Mutating a minibinder against a Kentron glycosyltransferase

A surface that mixes aromatic and aliphatic side chains with charged and polar ones sets a binder two tasks: to cover the nonpolar groups, and to leave each polar group a partner or access to water. The mostly helical site on this target, a glycosyltransferase from unclassified Candidatus Kentron, posed that problem for a three-helix minibinder of 66 residues. All structures and binding effects described here were computed, and none was measured.

The target, which may be one domain of the protein: MTKSARNVCHTRILVFAKAPIPGMVKTRLIPTLGAQRAAELQTALIYHTLATTAQSGLKVELWCYPDGKHPLFLTCARKFAIVLRTQKGADLGARMYHAVKMALAAGPAILIGTDCPTLTAEELRETSMRLERGSDAVLGPALDGGYYLLGLNRIHPSLFEDISWGSNRVLAETRRRLRILDWQWRETPARRDVDRPGDLACLPSALAGVIDGFFGNHP

The starting binder: MSKEREKEFKKLQKEVKKLIKKNKLSPEESAMVVSVALQASDEGKTAKEALKKVKELIKDILKLRQ

Computed backbone of the complex, before any changes:
Amino acid sequence: MTKSARNVCHTRILVFAKAPIPGMVKTRLIPTLGAQRAAELQTALIYHTLATTAQSGLKVELWCYPDGKHPLFLTCARKFAIVLRTQKGADLGARMYHAVKMALAAGPAILIGTDCPTLTAEELRETSMRLERGSDAVLGPALDGGYYLLGLNRIHPSLFEDISWGSNRVLAETRRRLRILDWQWRETPARRDVDRPGDLACLPSALAGVIDGFFGNHP
Amino acid sequence: MSKEREKEFKKLQKEVKKLIKKNKLSPEESAMVVSVALQASDEGKTAKEALKKVKELIKDILKLRQ
Repeated sequence: MTKSARNVCHTRILVFAKAPIPGMVKTRLIPTLGAQRAAELQTALIYHTLATTAQSGLKVELWCYPDGKHPLFLTCARKFAIVLRTQKGADLGARMYHAVKMALAAGPAILIGTDCPTLTAEELRETSMRLERGSDAVLGPALDGGYYLLGLNRIHPSLFEDISWGSNRVLAETRRRLRILDWQWRETPARRDVDRPGDLACLPSALAGVIDGFFGNHP
Repeated sequence: MSKEREKEFKKLQKEVKKLIKKNKLSPEESAMVVSVALQASDEGKTAKEALKKVKELIKDILKLRQ
């Protein structure tokens, strides 16, 4: 019995991360946390996400913005033995399109950010299995109206063009475009992203401790 | 929470703070180290076990400085 080329390909995870530069990340949290603590939260989220992906057993690439030079990215590459890539494109959609298109040469791709700390290694493995068994896409709904996960077996520009990234309409528009393409897709459980002050109450305790002054009380 | 768990946590906190200061870790490096310590504690590990994981991470951080 001959396996299809798709059945012998290995799904890989593409982790998109912005360098945790104070003032440049988690900006909606800066009024609540300050620029330094918001960057510390970003750092912990990146590390936490990469630890989760390492537990999945899948190949992982870290797609860095603006590039891979930040010491955090270098530390993570060494710790997890993963490849660093630089995001390329004029906007988030173009950067995601480029990364997925590169990955599809070798097999299905699972694209995630670092803002969903409740994502599990088992969910990543289940997503990989669905893609390798023939689903065109897997979509992980975020409660804020975006998505935290996009798994793809194939690619089409319409999934990435003319989308108002950061809006509460991203998920609905992505579903609409999948229907127009007549692609078969599955969805994972809805999960909360960490973006706004109200999301801080839902942080896993390990991440909450990073911003709650594990080393002392606030001034 | 039991007094035993609280004592273990305070021991962990004290030792992690010492390691951060001793190795002059940046705020970002410290955030990584702290999240590792807290995750290990949440998994039920002792302070000794959590510190082992913390020290392994710090070793990796320091290797990049060379």

Each trial was made from the best design so far, called the parent, and compared with it.

Trial 1 made K17R in binder helix 1, where the lysine lay against target F215 and hydrogen-bonded to its backbone. The mutation was predicted to be damaging, and the starting design remained the parent. The variant could not be placed reliably on the target. Since arginine keeps the positive charge, the difficulty may have been its longer reach or broader tip.

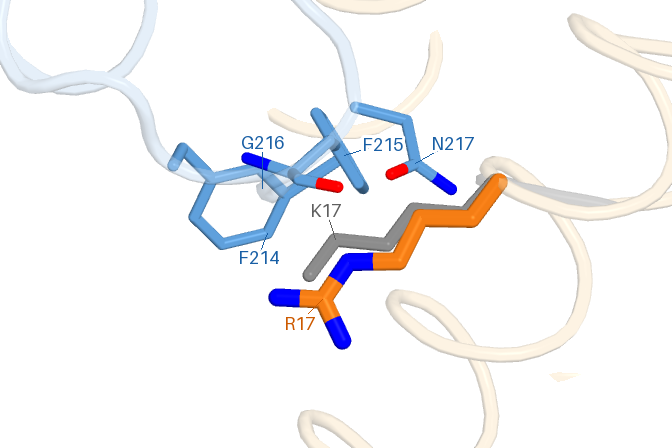
Binder K17R near target F214, F215, G216 and N217, with the old side chain in gray, the new one in orange and target residues in blue. Dashes in these pictures mark polar contacts in a single prediction; the discussion ignores those that don't recur across predictions.

Trial 2 combined V34P+D60H. Binder V34, in helix 2, sat against target V210, F214 and F215, while binder D60, in helix 3, only grazed target R78 and K79. The prediction was that the pair would be severely damaging, and it was dropped. No dependable binding arrangement emerged. Proline lacks the backbone NH needed for helical hydrogen bonding and could have distorted helix 2, but its effect was not separated from that of the histidine.

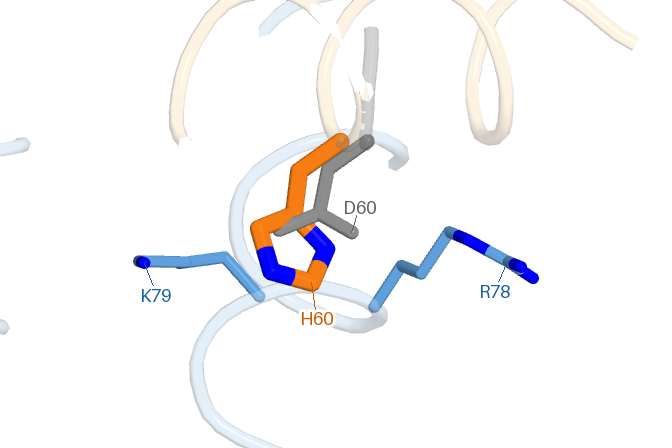
Binder D60H beside target R78 and K79, with the variant superimposed on the parent's pose.

In trial 3, F9Y+A31I changed a helix 1 ring that touched target F214 and a helix 2 methyl group that rested on target E40 and T43. Together they were predicted to be damaging, so the parent stayed. The variant's position on the target was uncertain. Isoleucine may have crowded a close approach between helices, or the tyrosine hydroxyl may have lacked a partner.

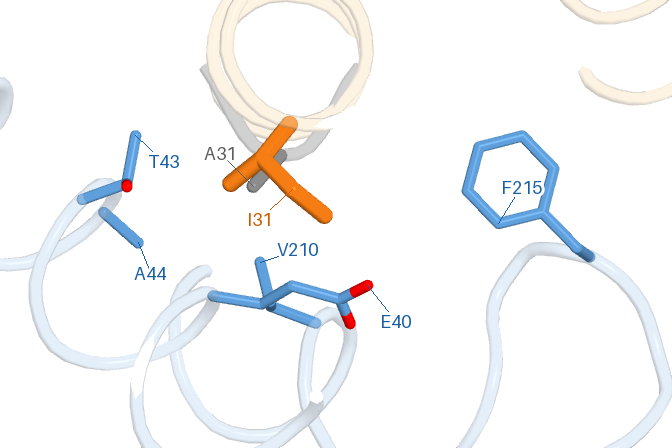
Binder A31I with target E40, T43, A44, V210 and F215.

Trial 4, L38V+L57V, shortened two binder leucines. L38 in helix 2 had reached target A206, G209 and F214, and L57 in helix 3 had met target Y47. The effect was predicted to be damaging, and neither mutation was kept. The model did not settle on a trustworthy complex. Valine has less reach and a lower helix propensity than leucine, which could have mattered at either position.

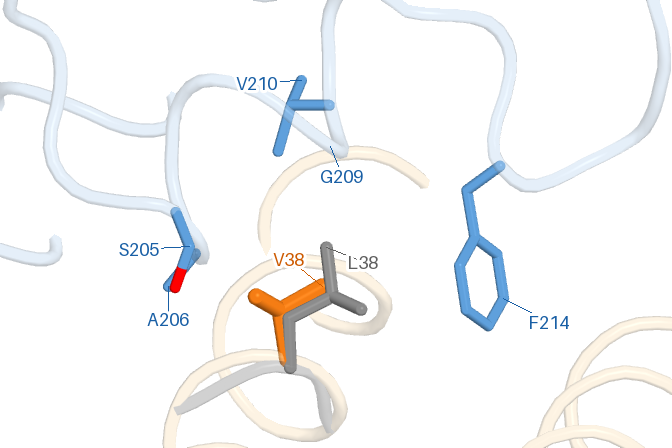
Binder L38V, overlaid on the parent's pose, near target A206, G209, V210 and F214.

Trial 5 introduced S35V in helix 2, where the serine made only glancing contact with target A44, Y47, A206 and V210. This was predicted to be advantageous, and the variant became the parent. The valine packed against target A44, and binder Q39 gained a hydrogen bond to target H48. A small polar side chain had probably left this largely nonpolar space underfilled.

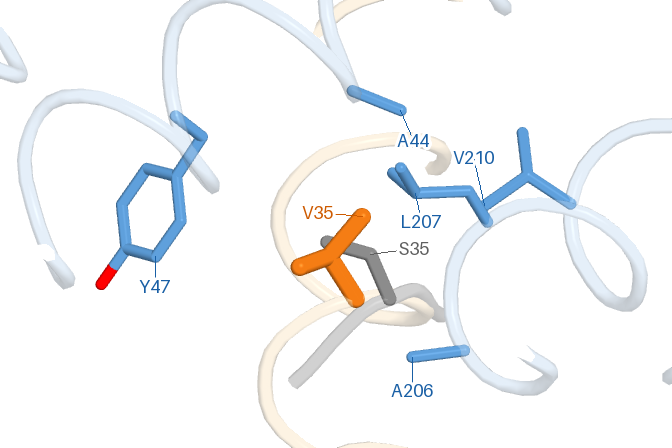
Binder S35V among target A44, Y47, A206, L207 and V210.

In trial 6, P27G removed a proline near the start of helix 2 that leaned on target Q36 and E40. The mutation was predicted to be tolerated, with no clear difference, and the parent was retained. Glycine only brushed those two residues, suggesting that the proline's packing contributed little.

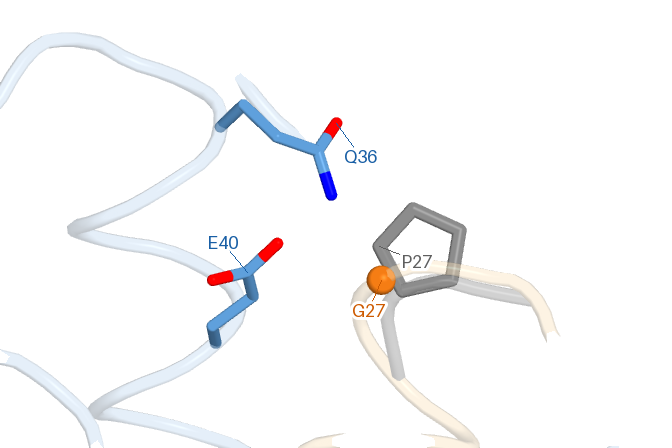
Binder P27G opposite target Q36 and E40.

Trial 7 made E28L, replacing a helix 2 glutamate that hydrogen-bonded to target Q36. Leucine here was predicted to be strongly damaging and was discarded. There was no reliable pose from which to read new contacts. A leucine side chain cannot accept a hydrogen bond, so loss of the polar pairing was a plausible cause.

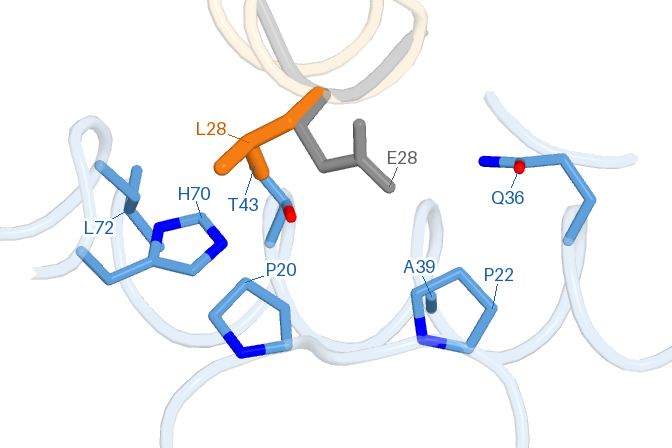
Binder E28L, superimposed on the parent's pose, near target P20, P22, Q36, T43 and L72.

Trial 8 altered neighbors in helix 2 with D42E+E43R. Binder D42 hydrogen-bonded to target S205, whereas binder E43 had no consistent target contact. The combination was predicted to be highly damaging, leaving the parent in place. Its binding geometry was unresolved. An extra methylene may have misplaced the carboxylate, or the adjacent charge reversal may have disturbed the local electrostatics, and the trial could not distinguish these.

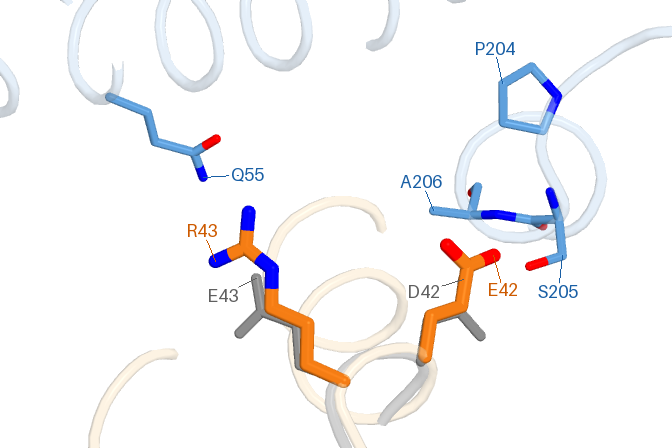
Binder D42E+E43R, overlaid on the parent's pose, with target Q55, P204, S205 and A206.

Trial 9 made L64V near the end of helix 3, where the leucine lay on target L74 and T75. Predicted to be strongly advantageous, it joined S35V in a new parent. Valine touched the same two residues, and binder D60 now packed against target K79. The shorter side chain may have let helix 3 sit more comfortably, although so modest a change in contacts did not explain the size of the gain.

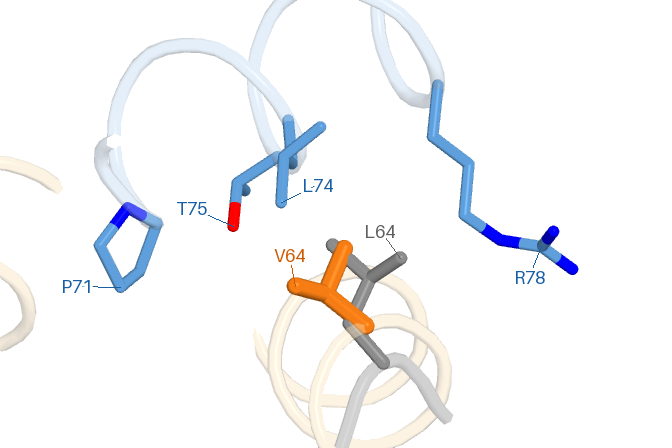
Binder L64V beside target P71, L74, T75 and R78.

In trial 10, E28H replaced the glutamate that, in this parent, hydrogen-bonded to target Q36 and touched target T43. The substitution was predicted to be damaging and was not carried forward. Histidine contacted target T43, H70, P71 and L72, but the bond to Q36 was gone. Read alongside E28L, this suggested that extra packing could not make up for the carboxylate's hydrogen bond or charge.

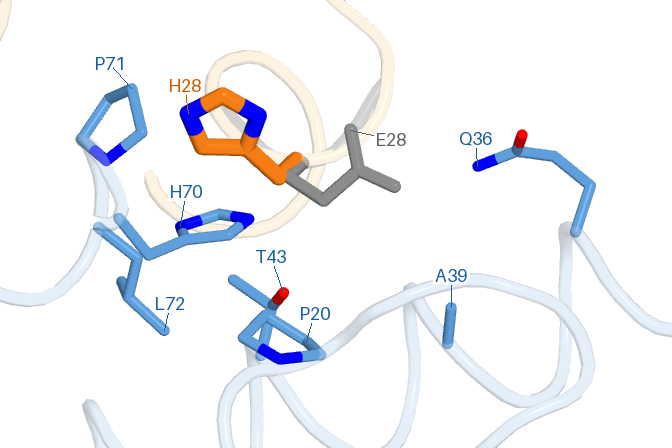
Binder E28H with target Q36, T43, H70, P71 and L72.

Trial 11 paired Q39Y+V64N. Binder Q39 in helix 2 had hydrogen-bonded to target H48, and binder V64 had rested on target L74 and T75. These mutations were predicted to be severely damaging, and the parent stood. The binder adopted a different pose, with its Y39 against target Y47, L72 and T75 and hydrogen-bonded to the L72 backbone, while its N64 just reached target R37. Either the bulky ring or the loss of a nonpolar contact in helix 3 could have disfavored the earlier arrangement.

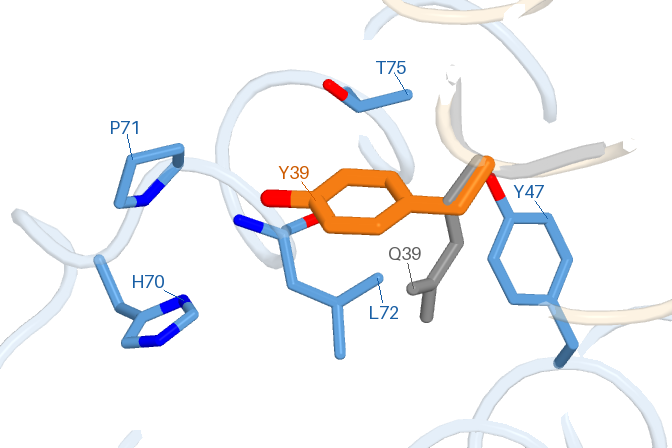
Binder Q39Y near target Y47, H70, P71, L72 and T75, with the parent superimposed on the variant's pose.

Trial 12 made A31D at the helix 2 alanine that faced target E40 and T43. Aspartate was predicted to be very damaging, so alanine stayed. No credible placement was found. A larger, negatively charged group here would probably lose hydration and be repelled by target E40.

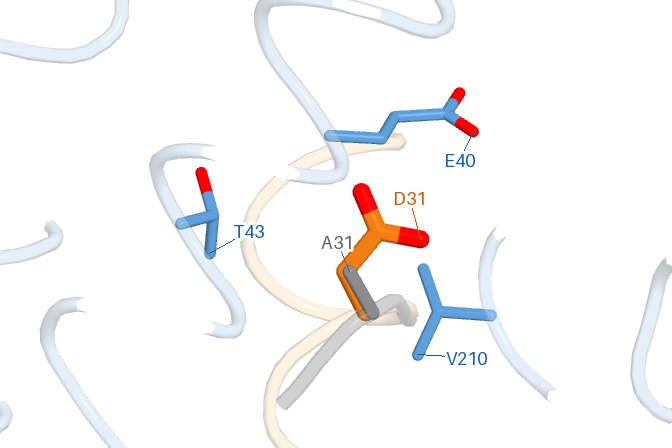
Binder A31D next to target E40, T43 and V210.

Trial 13 combined P27G+V35Y in helix 2, where the proline touched target Q36 and E40 and the valine touched target A44. The pair was predicted to be advantageous, and both mutations entered the parent. Binder Y35 lay against target Y47, H48, A206 and L207 and hydrogen-bonded to H48, while binder G27 kept only faint contact. Binder D42 gained a hydrogen bond to the backbone of target A206, and binder D60 lost its packing on target K79. Because P27G alone had been neutral in an earlier parent, the tyrosine was the likelier source of the gain, perhaps by spanning two target helices.

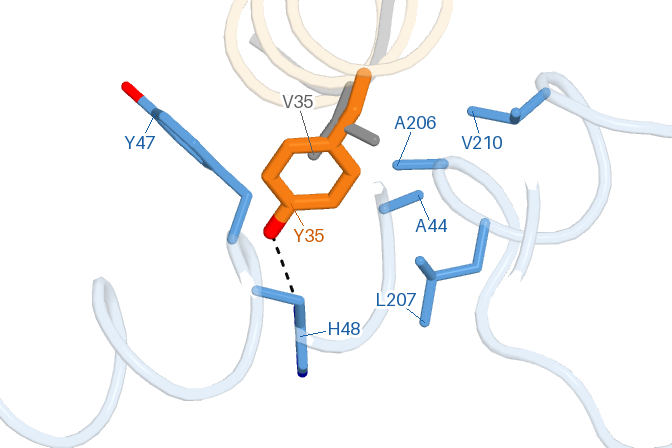
Binder V35Y among target A44, Y47, H48, A206, L207 and V210.

In trial 14, F9T removed the helix 1 ring that met target F214. The change was predicted to be tolerated but brought no clear benefit, and it was not adopted. Threonine still touched F214. Binder Q13 gained contact with target F215, while binder V16 lost contact with target F214, shifts that may have offset each other.

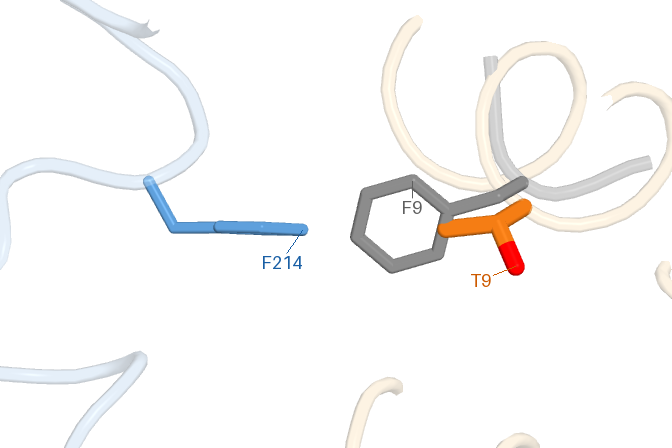
Binder F9T beside target F214.

Trial 15 made V16S at a helix 1 valine in contact with target F214 and F215. Serine was predicted to be tolerated, leaving the design about level with the parent, which was kept. Only the F215 contact remained. Other binder residues around F214 probably made the missing contact dispensable.

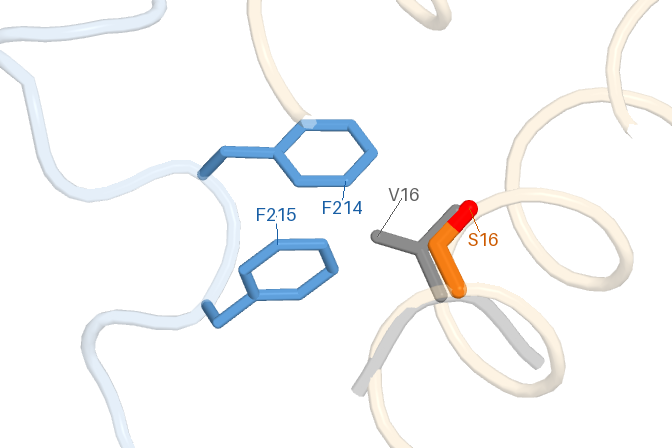
Binder V16S with target F214 and F215.

Trial 16, F9M, again replaced the binder phenylalanine lying on target F214. The predicted effect was neutral, and the parent did not change. Methionine preserved the contact. Together with F9T, this implied that the position did not need an aromatic ring.

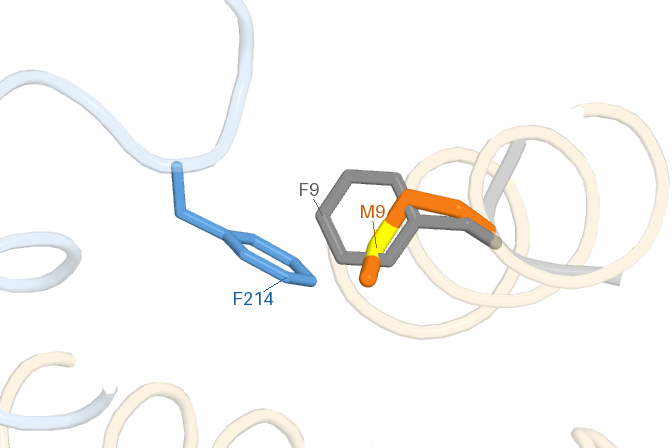
Binder F9M next to target F214.

The best design overall came from trial 13 and differed from the start by P27G+S35Y+L64V. This set was predicted to be strongly advantageous relative to the starting binder, and its interface was modelled with confidence.

The final binder: MSKEREKEFKKLQKEVKKLIKKNKLSGEESAMVVYVALQASDEGKTAKEALKKVKELIKDILKVRQ

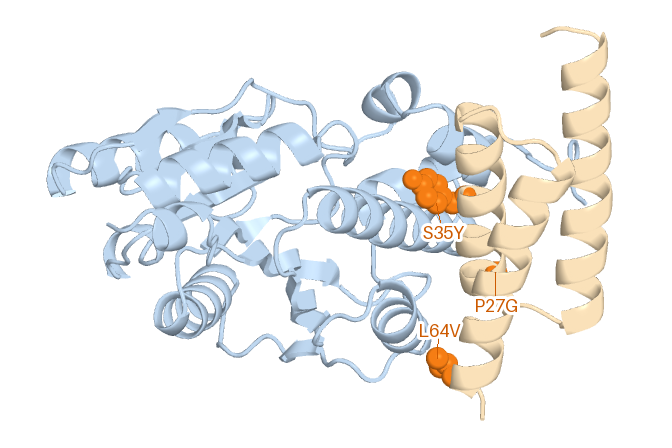
The whole final complex, with the target in pale blue, the binder in pale orange and the side chains that differ from the start as orange spheres.

The predictions favored an interface built around binder helix 2. Position 35 did best with tyrosine, which filled the space beside target Y47 and L207 and hydrogen-bonded to H48. Toward either end of that helix were two carboxylates, binder E28 paired with target Q36 and binder D42 with target S205 and the A206 backbone. Between them, the favored design kept a small A31 facing target E40, M32 and V36 on target Y47, and nonpolar V34 and L38 against target F214. Binder positions 34, 38 and 42 were changed only in pairs, so their individual requirements remained less certain.

In helix 3, the predictions preferred a compact valine at position 64, against target P71, L74 and T75, while binder D60 formed a salt bridge with target R78 in the final model. Helix 1 covered target F214 and F215, with lysine preferred to arginine at binder position 17 and some latitude at 9 and 16. The predictions argued against negative charge at binder position 31 and against trading the E28 hydrogen bond for packing. More tentatively, they disfavored proline in the middle of helix 2, shortened leucines at 38 and 57, and a polar side chain at 64.